Mutating a nanobody against the bactofilin CcmA

The target is protein CcmA, a member of the bactofilin family from Symbiobacteriaceae: MFGRRQGDTAGSGRVQTVIGEGTEIRGTIRSTGVMRIDGFLEGTLEHAGELVVGPQGRLVAKVRAKSLALAGEIRGDVQVEGKLELLATARLHGNISAAQLVVHEGAVFEGRSEPNAQASRTPHGSAAPEVPEPHPGPAAPGGPGPRL

The starting nanobody, numbered sequentially rather than by an antibody scheme, is: DVQLVESGGGLVQPGGSLRLSCAASGRTFSKYAYGWFRQAPGKEREFVVAISRNGITLDAVSLEGRFTISRDNAKNTVYLQINSLRPEDTAVYYCASLRSIWIFDPNDPDPVDYWGQGTLVTVSS

Computed backbone of the complex, before any changes:
Amino acid sequence: MFGRRQGDTAGSGRVQTVIGEGTEIRGTIRSTGVMRIDGFLEGTLEHAGELVVGPQGRLVAKVRAKSLALAGEIRGDVQVEGKLELLATARLHGNISAAQLVVHEGAVFEGRSEPNAQASRTPHGSAAPEVPEPHPGPAAPGGPGPRL
Amino acid sequence: DVQLVESGGGLVQPGGSLRLSCAASGRTFSKYAYGWFRQAPGKEREFVVAISRNGITLDAVSLEGRFTISRDNAKNTVYLQINSLRPEDTAVYYCASLRSIWIFDPNDPDPVDYWGQGTLVTVSS
Repeated sequence: MFGRRQGDTAGSGRVQTVIGEGTEIRGTIRSTGVMRIDGFLEGTLEHAGELVVGPQGRLVAKVRAKSLALAGEIRGDVQVEGKLELLATARLHGNISAAQLVVHEGAVFEGRSEPNAQASRTPHGSAAPEVPEPHPGPAAPGGPGPRL
Repeated sequence: DVQLVESGGGLVQPGGSLRLSCAASGRTFSKYAYGWFRQAPGKEREFVVAISRNGITLDAVSLEGRFTISRDNAKNTVYLQINSLRPEDTAVYYCASLRSIWIFDPNDPDPVDYWGQGTLVTVSS
């Protein structure tokens, strides 16, 4: 049982946690580092780090991360401090808040994009006003919790 | 032999806070996951929160973030911080040593390796 998907980094430090395909989780995950999700989560993910959701990953959840690359499906609100990338297979249903949003051809996004404090600072003095972003108004979920 | 000894239970007022401790012995603490479960009178034991060996946590959605798990590898101890206590939190709280925090894995029907004896938390109404 040890070393299936979780924590098995094979000596690599880049991906620290993998939630493997076939794993179903209900609850709130609080985590750090580089995490990849290929399984199912219902609830909340408060991730203080880089998050990758693979093509088989499916989250019915509120998601916070420092960055997110999405190839699977999220139903719920997403708050990302930095870059939110919707890859070609991504399906996102909910409201988002990110400093930078990249949408690849083929991705599906249904919801509103809300500015966050980081987004209003990051392109503040250099970008043309409000190129693709609607308006400020971030929604922050609850506080952080313990880590895995 | 592996032992898990809970402490810190007692009688508290609604809205109060309590910290439970679980001292582990008999295995290399840093190599394992740990969790807290509880059993209220007349109910089945239910999952509360778990922490992996590398600090990732999972808590039950119904607890609204009021329960925080932590671990101190130097002291071989797992903690449960309970905030905003309610009368329905009255239960025996059990520390558990886990093979993983993914307690819903259908290929691992008994994810708990060892149970503690439990500590009673009573929230007065």

All structures and effects on binding described here come from computation, and none has been measured.

Trial 1 applies Y32T in CDR1 and P106R in CDR3 to the starting design. From what the model says, the pair likely enhances binding. Neither Tyr32 nor Thr32 holds a lasting contact with the target, and neither does Pro106. The new Arg106 lies near the target's Arg147, a meeting of like charges that should be unfavorable. The nanobody settles into a somewhat altered position, but the contacts of the mutated residues do not explain the gain. Both mutations are kept, and this variant becomes the parent.

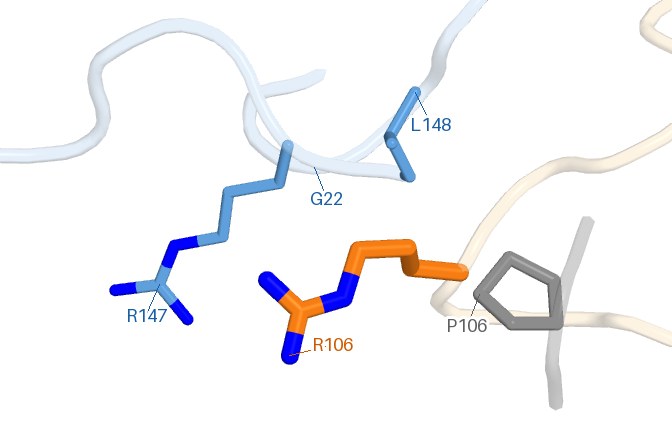
P106R with target residues Gly22, Arg147 and Leu148; in the close-ups, the old side chain is gray, the new one orange and the target blue. These views use one predicted model apiece and draw its polar contacts as dashes; the text follows the consensus of the predictions, so the two can differ.

Trial 2 changes two CDR3 residues, with I103W and N107I. Predicted binding goes down sharply, and the model cannot place the variant reliably. In the parent, Ile103 has no regular partner on the target, while Asn107 grazes the target's loop at Glu21 and Gly22. Extra bulk at 103 or a nonpolar group beside that loop could disturb CDR3, but there are no dependable new contacts to check this against. The parent is unchanged.

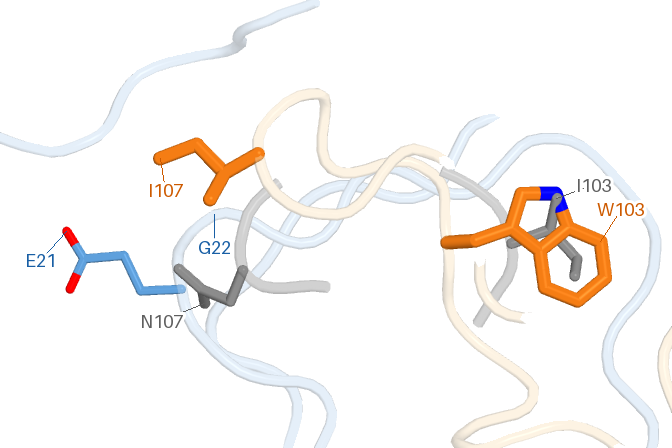
N107I and I103W near target Glu21 and Gly22, with the variant overlaid on the parent's pose.

Trial 3 moves to CDR2. Introduce I56D and D59T and what you get is a predicted improvement in binding. Ile56 rests against the target's Thr17 and Ser31; Asp56 keeps the Ser31 contact and accepts a hydrogen bond from the backbone of the target's Thr32. A short carboxylate plausibly suits this polar end of a strand. Thr59 retains the backbone hydrogen bond that Asp59 makes to target Thr28, and threonine generally favors strand geometry. Framework Glu64 also begins to lean on Thr28 and hydrogen bond with it. The credit cannot be divided, and both mutations join the parent.

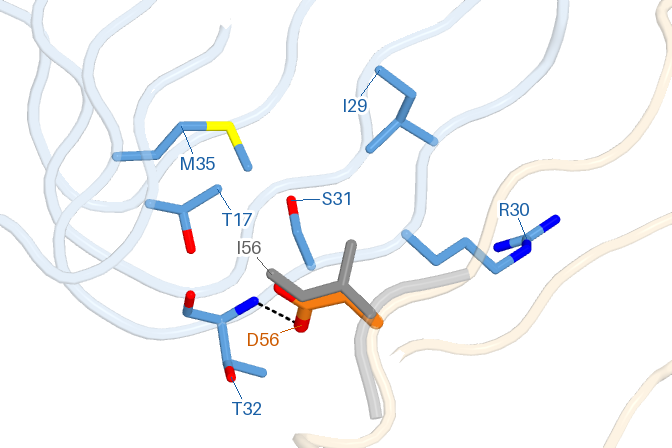
I56D among target residues Thr17, Ile29, Arg30, Ser31, Thr32 and Met35.

Trial 4 combines N54R in CDR2 with F104G in CDR3. This variant is predicted to bind far more weakly than the parent, and its placement is uncertain. The parent's Asn54 makes no consistent contact, and Phe104 only brushes the target's Glu24, so lost contacts account for little. Swapping a large ring for flexible glycine may change how CDR3 holds its shape in this parent. Neither mutation is kept.

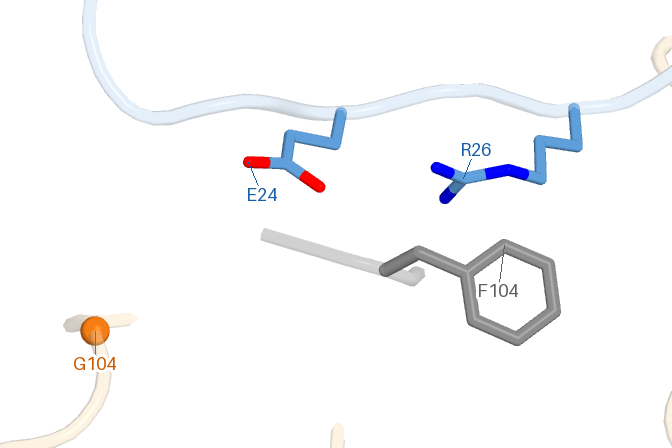
F104G beside target Glu24 and Arg26, with the variant superimposed on the parent's pose.

Trial 5 pairs N54R with P109E in CDR3. The model suggests they have little or no effect on binding. Unlike Asn54, Arg54 reaches the target, lying against Gln16 and hydrogen bonding to both the backbone and the side chain of its Thr32. Position 109 stays off the interface as proline or glutamate, and the binder's Asp105 loses its close fit against target Thr23. Added hydrogen bonds evidently need not bring a net gain. The parent stands, though the tolerance of N54R here casts suspicion on F104G in trial 4.

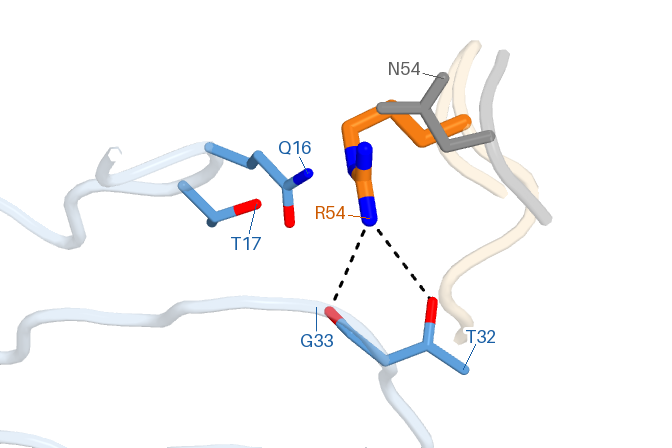
N54R with target residues Gln16, Thr17, Thr32 and Gly33.

Trial 6 puts F104G together with P109E. Computed binding falls steeply, and no trustworthy arrangement of the complex emerges. As before, the parent's Phe104 only skims target Glu24, and Pro109 has no stable contact. Since P109E is tolerated in trial 5, the likeliest reading is that this parent copes badly with glycine at 104. The variant is dropped.

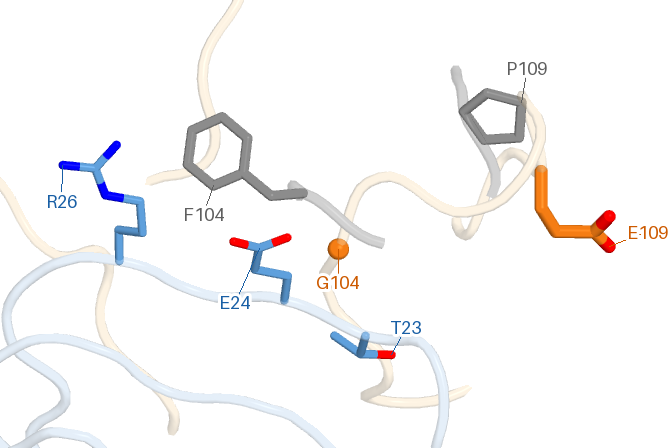
F104G and P109E, shown with target Thr23, Glu24 and Arg26.

Trial 7 brings in T32Y and F104G, and the result is a large decline in predicted binding. The restored CDR1 tyrosine, like the threonine it replaces, has no lasting target contact. The nanobody moves, and Gly104 ends up faintly touching the target's Val18 and Gly20 rather than Glu24. This fits the idea that position 104 influences where CDR3 lands, although the reversal at 32 may contribute. The parent is retained.

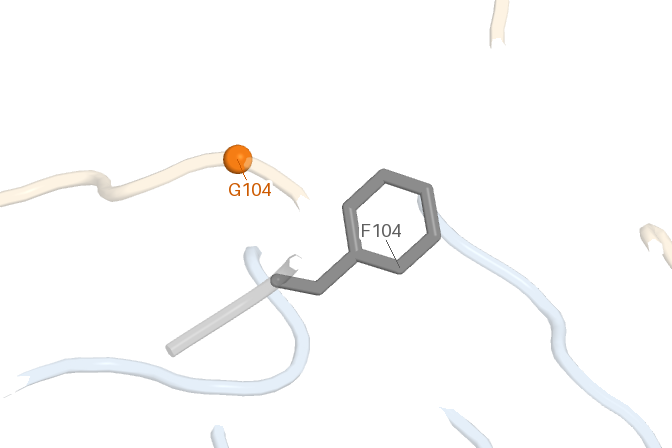
F104G with the parent overlaid on the variant's pose, where no target residue is near enough to be drawn.

Trial 8 makes two conservative CDR3 mutations, F104Y and D105N. The variant's modelled binding is about as strong as the parent's. Tyr104 forms a backbone hydrogen bond with the target's Glu24, which Phe104 merely grazes. Asn105 sits against target Thr23 and hydrogen bonds to it just as Asp105 does, so that contact appears not to need a charge. The binder's Arg106 gains a salt bridge to Glu24, while framework Val61 comes away from target Gly27. The gains and the loss may offset each other, and the parent stays.

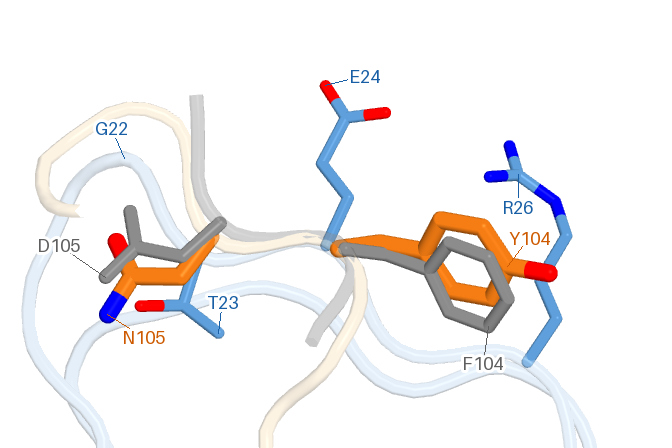
D105N and F104Y alongside target Gly22, Thr23, Glu24 and Arg26.

Trial 9 tests D56G with F104N. By the model's account, they likely diminish binding a great deal, and the binding position becomes unreliable. Glycine has no side chain to reproduce the contact of Asp56 with target Ser31 or its hydrogen bond to the Thr32 backbone. Asparagine replaces the ring near target Glu24 with a small polar group. Both CDR2 and CDR3 are altered, either could be responsible, and neither mutation is kept.

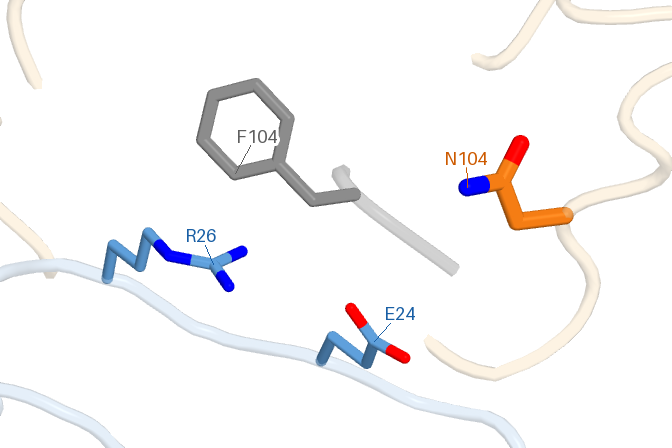
F104N near target Glu24 and Arg26, with the variant placed on the parent's pose.

Trial 10 carries D56T and D105Q. Predicted binding goes down. Thr56 still lies against the target's Ser31 but lacks the hydrogen bond to the Thr32 backbone. Gln105 likewise stays against target Thr23 without hydrogen bonding to it. Because asparagine keeps that bond in trial 8, the extra length of glutamine may be the trouble at 105. Contact alone seems a poor substitute for well-aimed polar groups, and the parent remains.

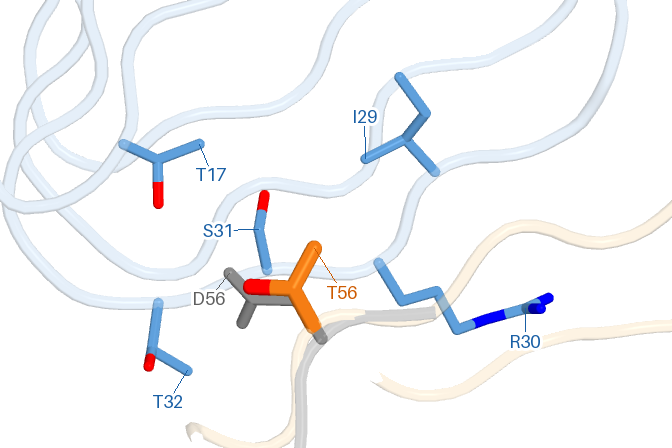
D56T among target residues Thr17, Ile29, Arg30, Ser31 and Thr32.

Trial 11 introduces T59D and W102R, and what follows is a severe drop in computed binding. The parent's Trp102, in CDR3, covers a largely hydrophobic patch formed by target Thr17, Ile19, Ile25, Ile29 and Met35. Arg102 leaves that patch and only skims Gln16 and Val18. CDR2 slides along the target strand: the backbone of Thr57 pairs with Thr28 instead of Arg30, and position 59 pairs with Arg26 instead of Thr28. Asp56 gives up Ser31 and Thr32. New salt bridges, from Asp59 to target Arg26 and from Asp56 to target Arg30, do not compensate, nor does framework Phe47 meeting target Ile25. Asp59 pairs with Thr28 in the starting design, so losing the tryptophan is the more probable cause of the slip. The variant is discarded.

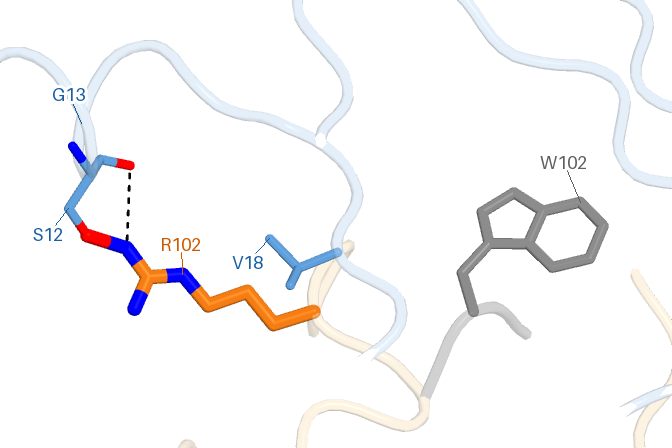
W102R with target Ser12, Gly13 and Val18, the parent being overlaid on the variant's pose.

Trial 12 joins T57A in CDR2 to F104I. The variant is expected to hold the target much more weakly than the parent, and it docks differently. The backbone of Ala57 bonds to target Thr28, where that of Thr57 bonds to Arg30. Ile104 leaves the vicinity of Glu24, makes backbone hydrogen bonds with target Val18 and Gly20, and rests on Thr23. Backbone pairing is thus available in several alignments, which apparently are not equally good. The parent is kept.

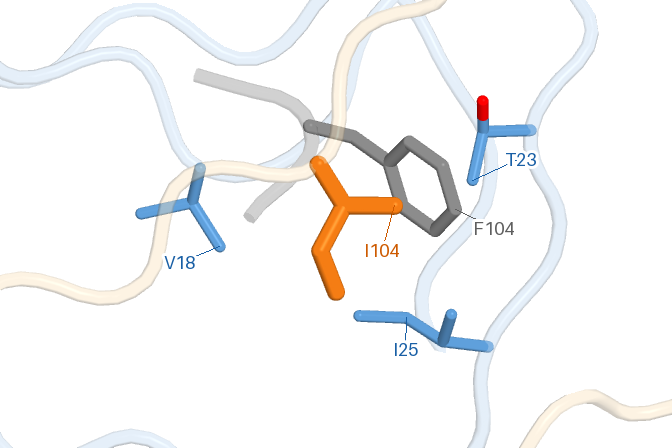
F104I with target Val18, Thr23 and Ile25, the parent being superimposed on the variant's pose.

Trial 13 combines L58I in CDR2 with R106A. The model indicates that these likely weaken binding greatly. Leu58 nestles against the target's Ile25 and Gly27, whereas Ile58 touches Ile29 instead. Isoleucine branches closer to the backbone and may not fit the space over that glycine. Arg106 lightly touches target Gly22 and Glu24, and Ala106 retains only the faint Gly22 contact. The two effects are not separated, and the parent stands.

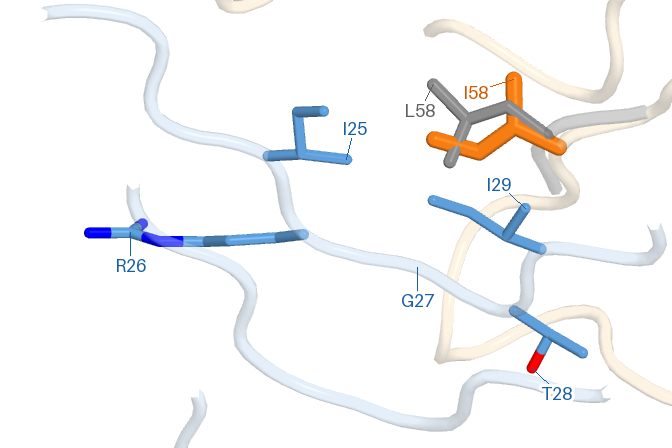
L58I against the target stretch Ile25, Arg26, Gly27, Thr28 and Ile29.

Trial 14 pairs A33D in CDR1 with F104G. Predicted binding goes up. Position 33 has no persistent target contact as alanine or aspartate, but Gly104 now makes a backbone hydrogen bond with target Glu24, which Phe104 only brushes. In this design Arg106 also engages firmly, hydrogen bonding to the backbone of target Gly22 and forming a salt bridge with Glu24. F104G accompanies large losses in trials 4, 6 and 7, so glycine is not favorable in itself. Asp33 may help the more flexible CDR3 settle against the target, though its contacts do not show how, and it is not tested alone. Both mutations pass into the parent.

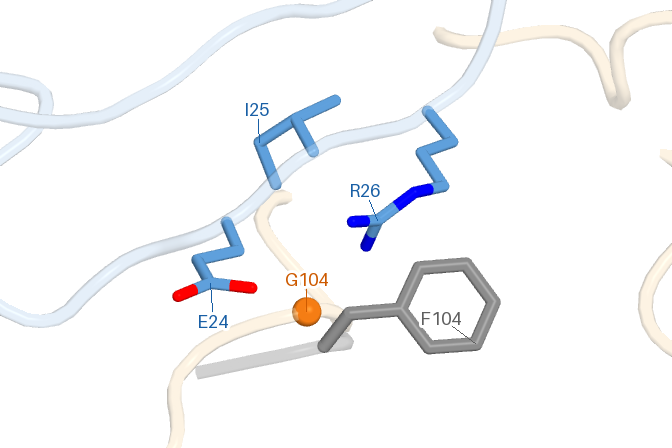
F104G beside target Glu24, Ile25 and Arg26.

Trial 15 introduces T59D and R106V, giving a large decline in modelled binding. Asp59 preserves the backbone bond that Thr59 makes to target Thr28. Val106, however, keeps none of the arginine's contacts: its fit against target Gly22 and Glu24, its hydrogen bonds to Gly22 and its salt bridge all disappear, and the nanobody is displaced. The contacts point to position 106, although T59D may add to the loss. The parent is unchanged.

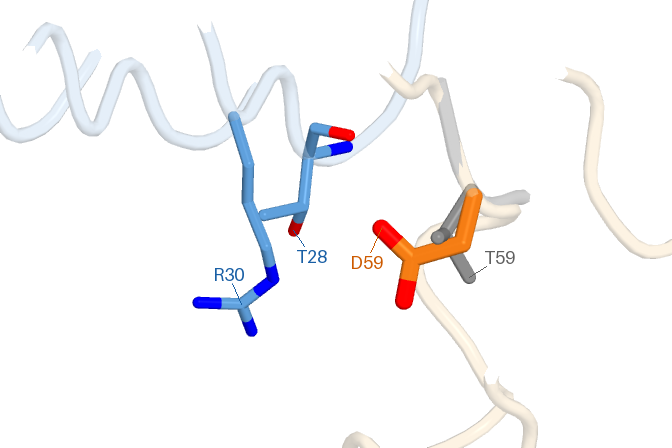
T59D with target Thr28 and Arg30.

Trial 16 carries L58T and R106Q. This variant is predicted to bind far less strongly than the parent, and the model finds no convincing placement for it. Threonine is shorter and more polar than Leu58, probably a poor match for target Ile25 and Gly27. Glutamine can donate hydrogen bonds, but it cannot replace the salt bridge from Arg106 to target Glu24. Neither mutation is kept.

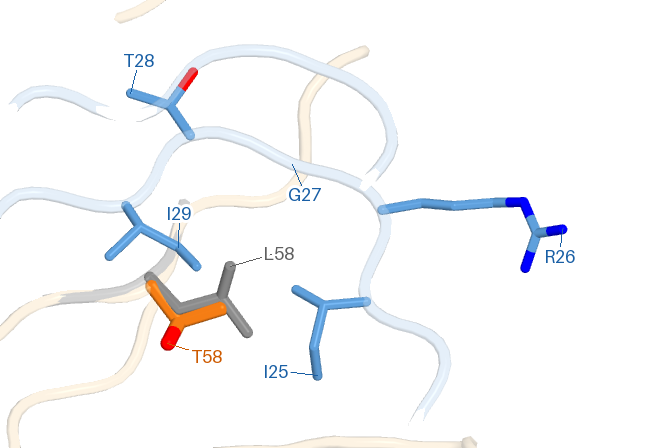
L58T by target residues Ile25 through Ile29, with the variant overlaid on the parent's pose.

Trial 17 tests D56W with R106A. According to the model, binding is likely much diminished, and where the nanobody sits is left in doubt. Tryptophan puts a bulky ring where Asp56 meets target Ser31 and the Thr32 backbone, and alanine removes the side chain that reaches target Gly22 and Glu24. Losing polar anchors at both ends of the site would plausibly explain this. The parent stays.

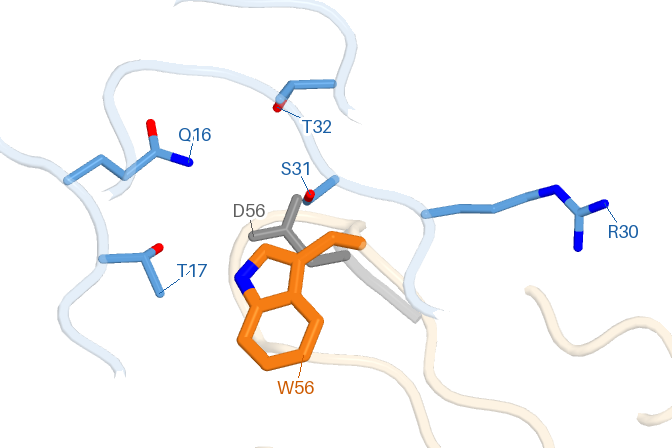
D56W near target Gln16, Thr17, Arg30, Ser31 and Thr32, with the variant placed on the parent's pose.

Trial 18 makes D56L and L58M, both in CDR2. Computed binding falls heavily, and the nanobody adopts another orientation. Leu56 does not keep the aspartate's contacts with target Ser31 and Thr32, and Met58 leaves Ile25 and Gly27; neither finds a stable partner. Hydrophobic character alone seems insufficient at these positions. The variant is rejected.

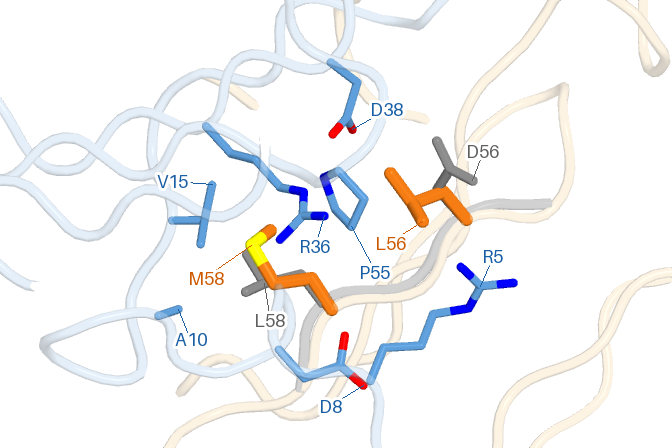
D56L and L58M with target Arg5, Asp8, Ala10, Val15, Arg36, Asp38 and Pro55, the parent being overlaid on the variant's pose.

The best design overall is the trial 14 variant, which carries Y32T, A33D, I56D, D59T, F104G and P106R. It is predicted to bind far better than the starting design, and its interface is modelled with confidence. Its sequence is: DVQLVESGGGLVQPGGSLRLSCAASGRTFSKTDYGWFRQAPGKEREFVVAISRNGDTLTAVSLEGRFTISRDNAKNTVYLQINSLRPEDTAVYYCASLRSIWIGDRNDPDPVDYWGQGTLVTVSS

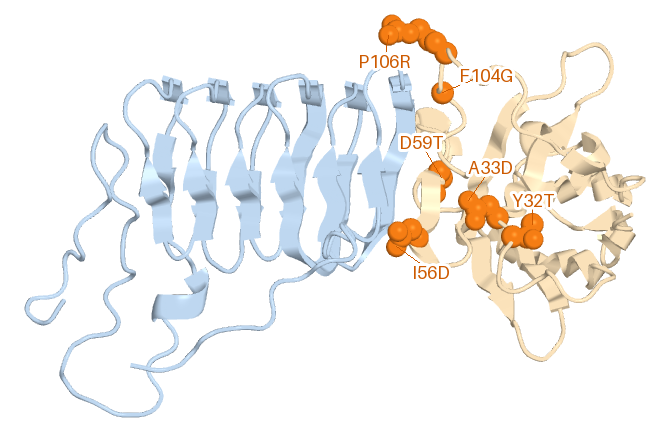
The final complex, with the target in pale blue, the nanobody in pale orange and the side chains that differ from the start as orange spheres.

On this target, the predictions favor a binder that pairs its backbone with exposed strands and covers the hydrophobic patch beside them. In CDR2, Thr57 and Thr59 pair with the target's Arg30 and Thr28. In CDR3, Gly104 and Arg106 pair with the target's Glu24 and Gly22. The patch appears to want a large aromatic residue, Trp102, over Thr17, Ile19, Ile25, Ile29 and Met35, together with the leucine shape of Leu58 against Ile25 and Gly27.

Around this core, the predictions favor polar side chains of the appropriate reach. Asp56 meets the backbone of target Thr32, with Asn54 nearby against target Gln16. A short aspartate or asparagine at 105 suits target Thr23, and the long, positive Arg106 suits target Glu24. Framework Glu64 hydrogen bonds to target Thr28 and forms a salt bridge with Arg30.

The predictions argue against putting a charge in place of Trp102, reshaping Leu58, giving up the aspartate at 56 or the arginine at 106, and sliding CDR2 along the target strand, even when new bonds form. Glycine at 104 is favored only in the company of Asp33. Since every trial changes two residues, these preferences for individual positions remain inferences.